# Recognizing a helical face of a VapC toxin

A surface that mixes greasy and charged groups poses a double problem: a partner must cover the nonpolar atoms without stranding the polar ones. The site studied here, on a type II toxin-antitoxin system VapC family toxin from an unclassified Nostoc, placed tryptophan and aliphatic side chains among arginines, carboxylates and amides.

Target sequence: MIGLDTNILVRYLTKDDEKQWMQAAEIIEGGEQCFVANIVLCELVWVLRNKPYQFSREEISNTIDLMLQCGSISVLQIYQMRKKILAPSP

Starting minibinder, 71 residues: MRMLRMRLIRRTLSGELVDELTRVYPADNYLTALLDFALDVNFEPMDDDPDDADAFNKYYSYEMTVEEIEA

Predicted complex (target, then binder):
Amino acid sequence: MIGLDTNILVRYLTKDDEKQWMQAAEIIEGGEQCFVANIVLCELVWVLRNKPYQFSREEISNTIDLMLQCGSISVLQIYQMRKKILAPSP
Amino acid sequence: MRMLRMRLIRRTLSGELVDELTRVYPADNYLTALLDFALDVNFEPMDDDPDDADAFNKYYSYEMTVEEIEA
Repeated sequence: MIGLDTNILVRYLTKDDEKQWMQAAEIIEGGEQCFVANIVLCELVWVLRNKPYQFSREEISNTIDLMLQCGSISVLQIYQMRKKILAPSP
Repeated sequence: MRMLRMRLIRRTLSGELVDELTRVYPADNYLTALLDFALDVNFEPMDDDPDDADAFNKYYSYEMTVEEIEA
């Protein structure tokens, strides 16, 4: 299982550099399952909304939906009750 | 009702707390909540190269948590 970082995702989804896109595609389409952590997805949103892309909310949403239709990519939804970290610090 | 508490902590690279942002969303659509959270947090890039996630990590580290709660 491969954790994708934000830069790999940006190259793959925007295709703004053919060489870097091909390198990202080798990882994503290489047959091993990939995952995207919550913070990585946030960073992707921040990158896409800024220059040079300036995607709208709808464009970002559509991009993420298309990314997840690739059967090799899943969002890692790790959450649970965090009593030590998320409880109010007395 | 099931809710998602999404929390982001931004620290300097030396570990000093800069800010903490928390939002609460309905748990019925995880990706919608995450997208809304990311857009609400809206950090600006730190450098002239905003097409790279490193533009957001140059001076800060981020910790994000998601917790399911009952409202």

Nothing was measured in a laboratory; every structure and outcome was computed.

The binder laid its first helix against the target's Cys42, Val45 and Trp46, with a salt bridge from binder Asp36 to target Arg57. A loop, a second helix and two strands completed the interface. Each variant carried substitutions in the binder and was compared with the current lead, initially the starting design.

## Leucine 31 to glutamine

This substitution left the prediction essentially unchanged. In the first helix, Leu31 had touched target Leu68 and Val75. Glutamine lay against Ile64 and Leu68 and hydrogen-bonded to Asp65, while hydrogen bonds elsewhere came and went. The position apparently tolerated a polar group.

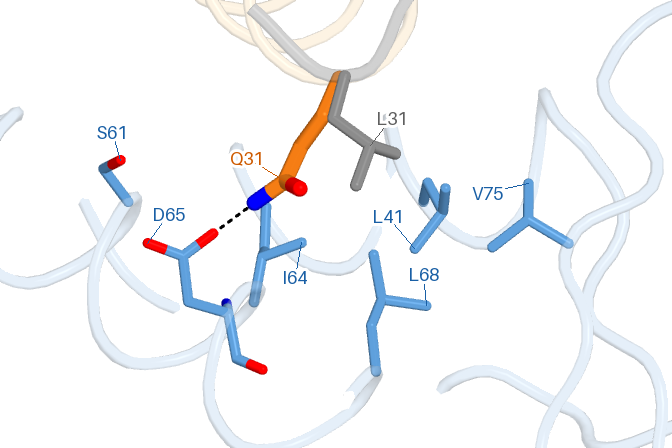
Leucine 31 to glutamine near target Ile64, Asp65, Leu68 and Val75, with the old side chain gray, the new one orange and target residues blue. The close-ups each come from a single predicted structure, whose polar contacts are dashed; the text counts only contacts that most of the models share.

## Leucine 31 to phenylalanine

Phenylalanine was neither favored nor disfavored by the calculation. It kept leucine's partners and also reached target Leu41, but the extra nonpolar contact brought no evident benefit. Leu31 stayed.

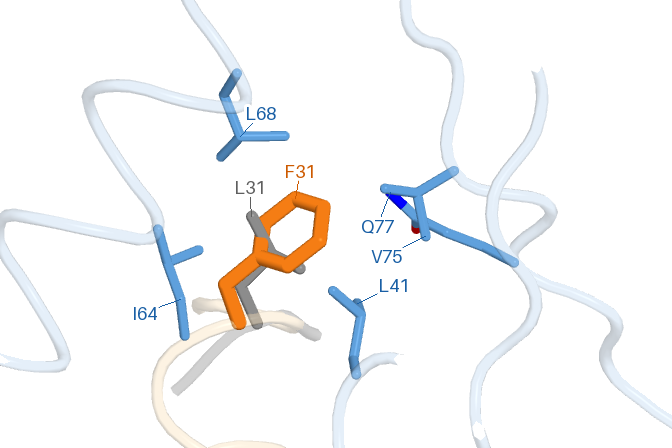
Leucine 31 to phenylalanine beside target Leu41, Leu68 and Val75.

## Leucine 35 to glutamate, phenylalanine 37 to histidine

The pair came out level with the current lead. Glu35 gave up leucine's contacts with target Val45 and Ile60 and formed a salt bridge to Arg57, but sat near the like-charged Asp65, so attraction and repulsion may have cancelled. Phe37 had only grazed target Cys42, and histidine found no steady partner.

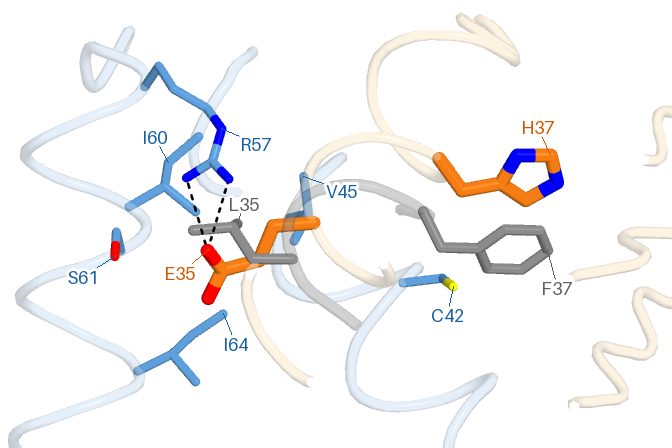
Leucine 35 to glutamate and phenylalanine 37 to histidine, with target Cys42, Val45, Arg57 and Ile60.

## Tyrosine 30 to glutamine

The modelled interface held steady with glutamine. Tyr30, in the first helix, had hydrogen-bonded to target Asn38 and rested on Gln77. Glutamine touched Ile78 instead, suggesting that the hydrogen bond was dispensable in this background.

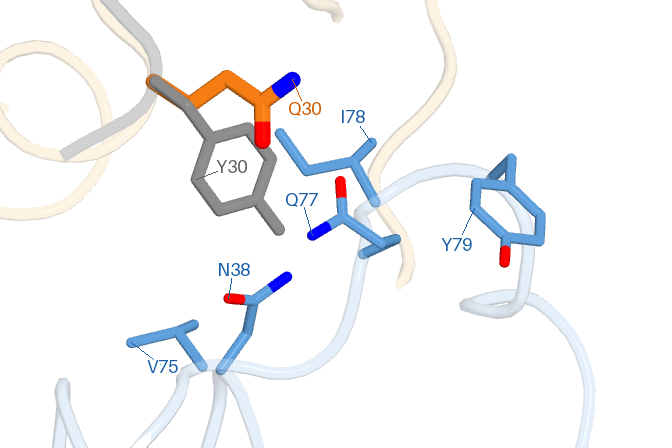
Tyrosine 30 to glutamine near target Asn38, Gln77 and Ile78.

## Leucine 35 to isoleucine, phenylalanine 43 to proline

This variant was expected to be a stronger binder and became the current lead. Ile35 retained target Arg57 and Ser61, exchanging Val45 and Ile60 for Ile64. In the loop, Pro43 lay against target Trp46 as phenylalanine had. Binder Tyr30 additionally reached target Ile78 and Met81, and binder Asn42 hydrogen-bonded to target Asn50. Proline may have stiffened the loop, but this variant alone could not apportion credit.

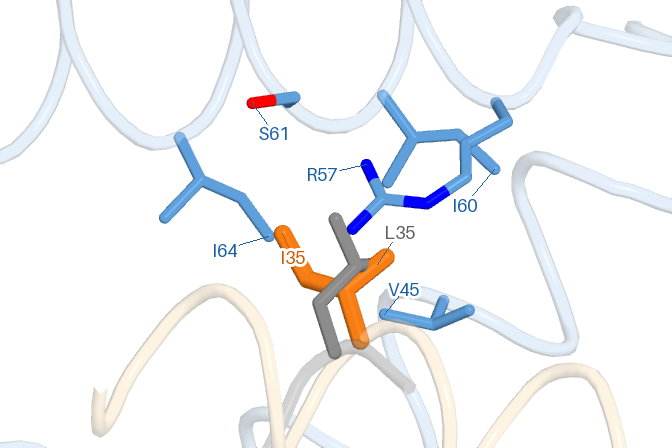
Leucine 35 to isoleucine among target Val45, Arg57, Ile60, Ser61 and Ile64.

## Tyrosine 62 to leucine

Leucine made no appreciable difference to the prediction. From the third strand it covered target Ile39 and Trp46, as tyrosine had, and added Glu43. An aromatic ring seemed unnecessary here, though Tyr62 was retained.

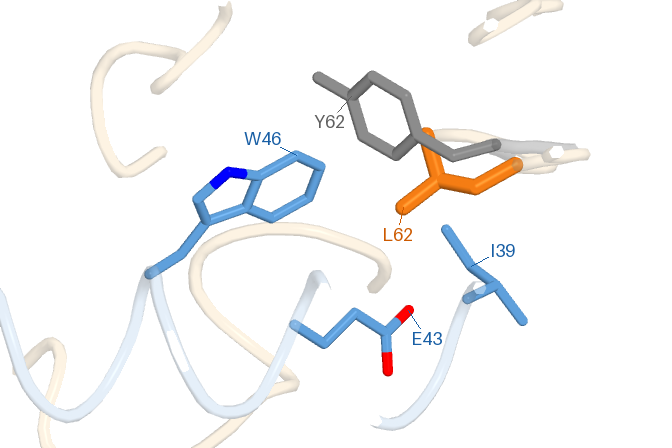
Tyrosine 62 to leucine against target Ile39, Glu43 and Trp46.

## Tyrosine 30 to leucine

Here the modelled interface deteriorated. Tyrosine's hydrogen bond to target Asn38 and its contacts with Gln77, Ile78 and Met81 gave way to contact with Tyr79. Binder Val66 also lost its backbone hydrogen bond to Gln77. Since glutamine had earlier dropped the Asn38 bond harmlessly, the wider disruption, or leucine's lack of polarity, was a likelier cause.

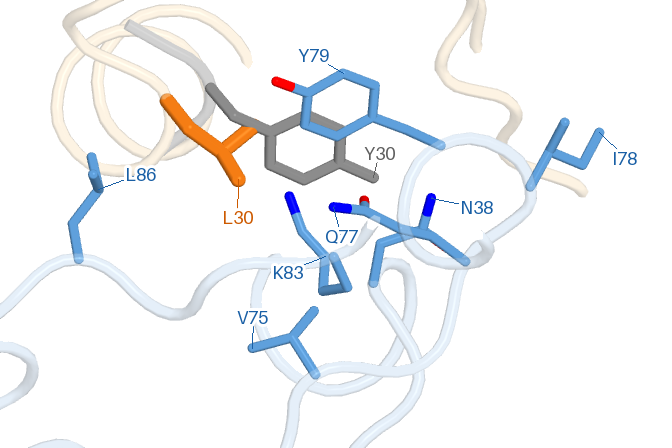
Tyrosine 30 to leucine near target Asn38, Gln77, Ile78 and Tyr79.

## Alanine 53 to methionine, methionine 64 to glutamate

Together these came out behind in the prediction. In the second helix, Ala53 had touched target Thr6 and Glu43 and made a backbone hydrogen bond to Asn7; methionine kept only Thr6. On the third strand, Glu64 hydrogen-bonded to target Asn38 but lost Cys42. Binder Asp51 also lost its backbone bond to target Arg11. Crowding at 53 or charge at 64 could have been responsible.

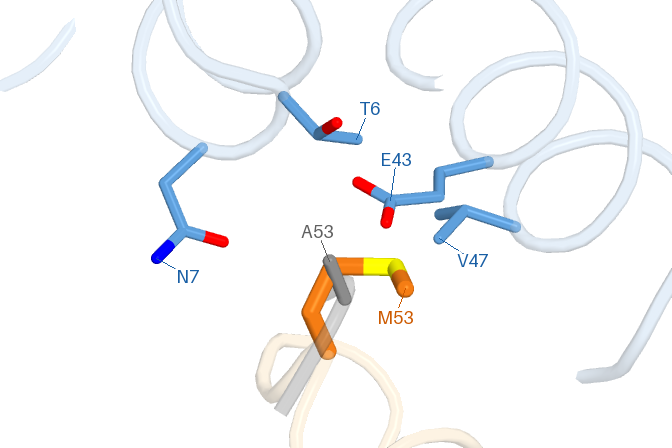
Alanine 53 to methionine with target Thr6, Asn7, Glu43 and Val47.

## Valine 66 to phenylalanine

The calculation disfavored phenylalanine. Val66, on the third strand, had made a backbone hydrogen bond to target Gln77. The ring instead pressed against Gln77 and Met81, and binder Tyr30 lost its bond to target Asn38. Added bulk may have disturbed this polar arrangement.

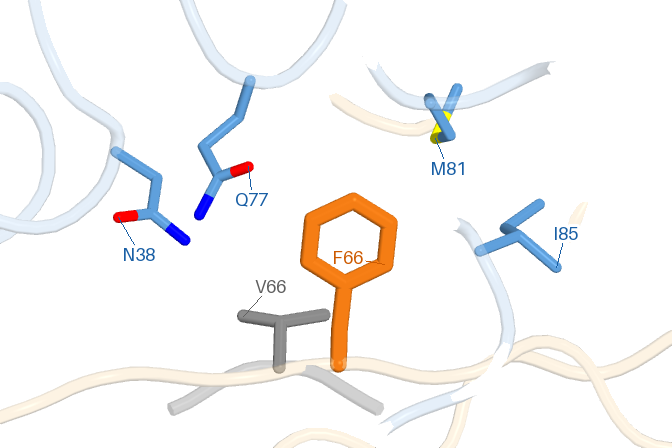
Valine 66 to phenylalanine near target Asn38, Gln77 and Met81.

## Isoleucine 35 to leucine

Restoring leucine left the prediction about even. It regained target Val45 and Ile60 and released Ile64. Because this variant differed from the start only by Pro43, the proline probably accounted for the earlier gain. The current lead kept Ile35.

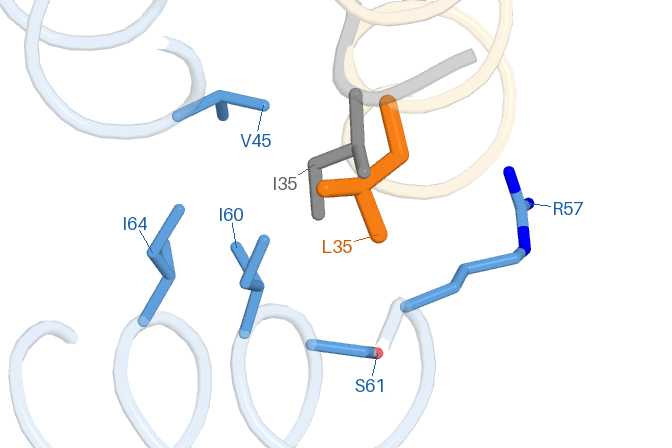
Isoleucine 35 to leucine among target Val45, Arg57, Ile60, Ser61 and Ile64.

## Alanine 38 to isoleucine, leucine 39 to phenylalanine

This combination was expected to be a much weaker binder. Ile38 still touched target Cys42 and Val45 but lost alanine's backbone hydrogen bond to Trp46. Phe39 added target Ile60 to leucine's partners, Val45, Arg49 and Arg57. The whole binder shifted, and its Leu8 left Trp46. The first helix probably sat too close to accommodate the bulk, though neither substitution was tested alone.

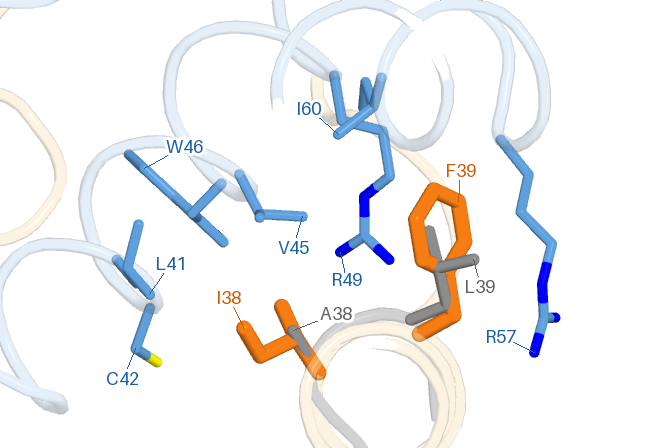
Alanine 38 to isoleucine and leucine 39 to phenylalanine near target Cys42, Val45, Trp46 and Arg57, with the old binder laid onto the new pose.

## Aspartate 49 to valine, tyrosine 62 to glutamine

The double variant fell behind in the prediction. In the loop, Asp49 had scarcely reached target Pro52, whereas valine touched Asn50. Gln62 kept target Trp46 but lost Ile39, and binder Pro43 slipped off Trp46. Given leucine's tolerance at 62, reduced nonpolar cover was a plausible cause, although rearrangement of the loop may have contributed.

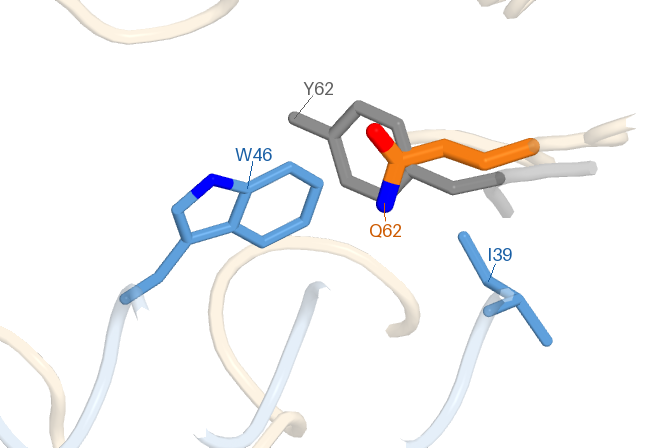
Tyrosine 62 to glutamine beside target Ile39 and Trp46.

## Valine 41 to phenylalanine

With phenylalanine the modelled interface improved, and this variant became the current lead. Both residues, late in the first helix, touched target Trp46, but an aromatic ring could plausibly cover more of the indole. The helix also gained contacts: binder Leu31 with target Ile64, Leu34 with Cys42, and Ile35 with Ile60. The gain came despite losing the hydrogen bond from binder Asn42 to target Asn50.

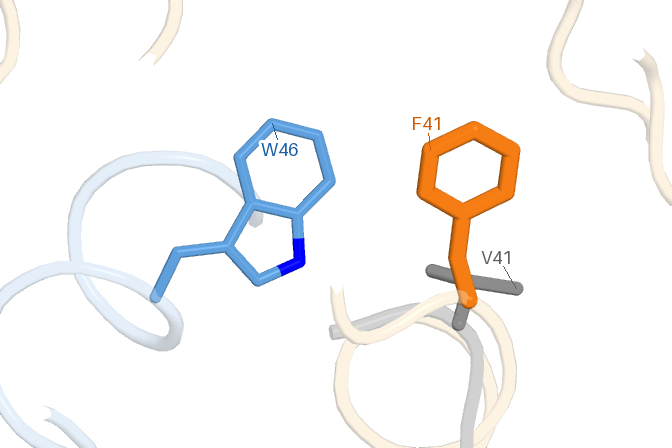
Valine 41 to phenylalanine at target Trp46, with the old binder laid onto the new pose.

## Threonine 32 to aspartate, tyrosine 62 to leucine

The calculation showed no preference for this pair. Asp32, in the first helix, preserved threonine's backbone hydrogen bond to target Arg57 and added a salt bridge, perhaps redundant beside that of binder Asp36. Leu62 again covered target Ile39, Glu43 and Trp46. Neither was carried forward.

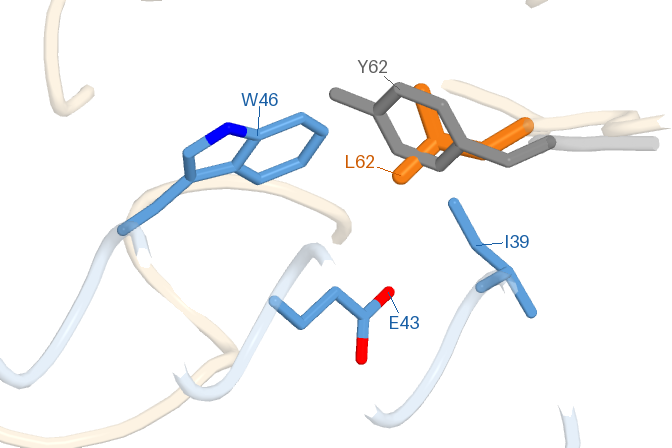
Tyrosine 62 to leucine with target Ile39, Glu43 and Trp46.

## Alanine 53 to isoleucine, methionine 64 to leucine

These substitutions were disfavored by the calculation. Ile53 reached target Val47 but lost the backbone hydrogen bond to Asn7, while Leu64 traded target Cys42 for Ile39. Binder Asn57 also lost its bond to target Glu43. Both variants altering these positions had thus sacrificed the Asn7 bond and the contact between residue 64 and Cys42, leaving the blame unresolved.

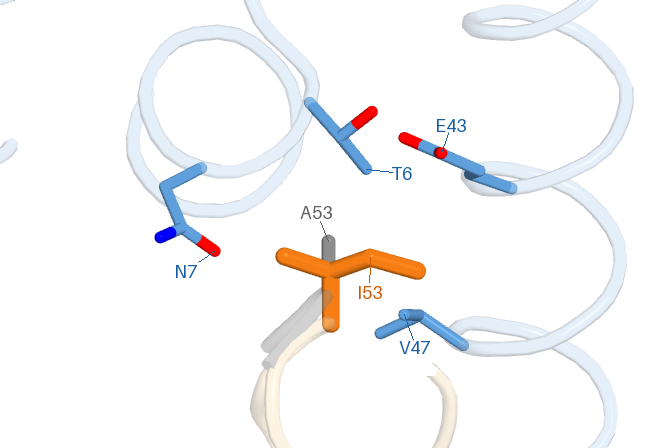
Alanine 53 to isoleucine with target Thr6, Asn7, Glu43 and Val47.

## Aspartate 52 to asparagine

Removing this loop charge had no clear effect on the prediction. Aspartate had rested on target Asn7; asparagine only brushed Asn7, Arg11 and Val47. Neighboring binder Asp51 gained a salt bridge to Arg11, without evident advantage.

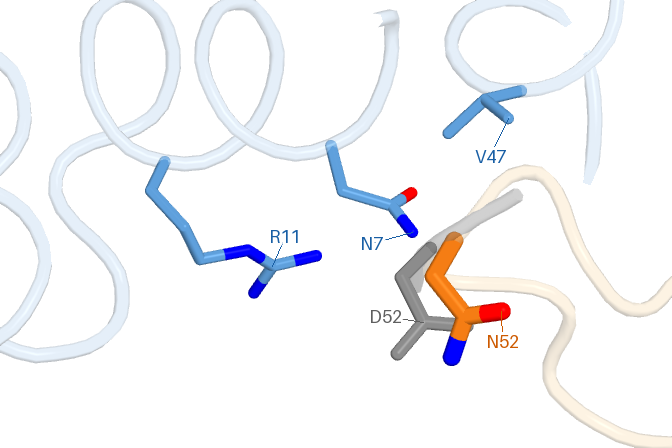
Aspartate 52 to asparagine near target Asn7, Arg11 and Val47.

## Proline 50 to alanine

Alanine came out on a par with the current lead. Proline had leaned on target Lys51, whereas alanine merely skimmed Asn50 and Lys51. This loop contact apparently contributed little, and Pro50 remained.

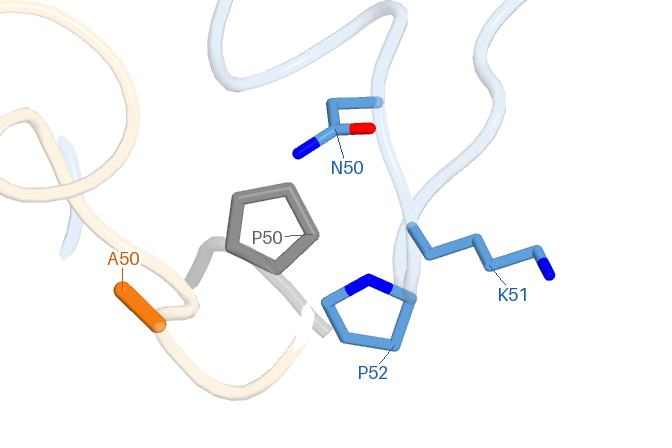
Proline 50 to alanine near target Asn50, Lys51 and Pro52.

## What the target asks of a binder

The best design combined leucine 35 to isoleucine, valine 41 to phenylalanine and phenylalanine 43 to proline. It came out far ahead of the start in the prediction, with a confidently modelled interface.

Final sequence: MRMLRMRLIRRTLSGELVDELTRVYPADNYLTALIDFALDFNPEPMDDDPDDADAFNKYYSYEMTVEEIEA

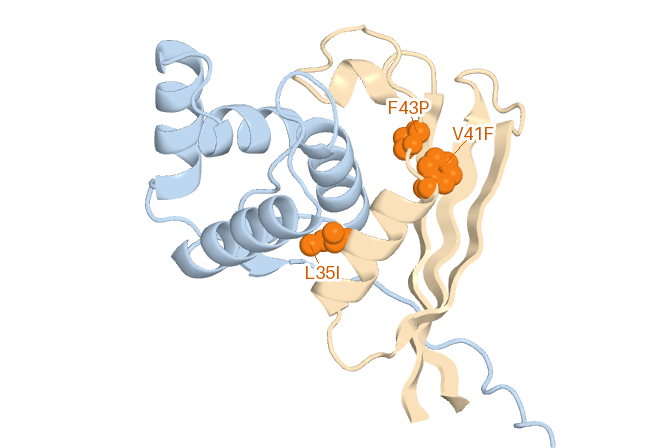
The final complex, with the target pale blue, the binder pale orange and side chains that differ from the start as orange spheres.

The predictions favor nonpolar cover around target Trp46, supplied by binder Leu8, Phe41, Pro43, Phe56, and tyrosine or leucine at 62. They favor a close-fitting first helix, with small Ala38 and aliphatic Leu39 against target Val45, and they support keeping Ala53 near target Asn7, Met64 against Cys42, and Tyr30 and Val66 near Gln77. Binder positions 31, 35, 50 and 52 appear more forgiving.

The calculations argue against enlarging binder residues 38 and 39 together, replacing 53 and 64 together, or placing leucine at 30 or phenylalanine at 66. Extra salt bridges to target Arg57 or Arg11 offered no predicted gain; the substitutions most clearly favored both lay against Trp46.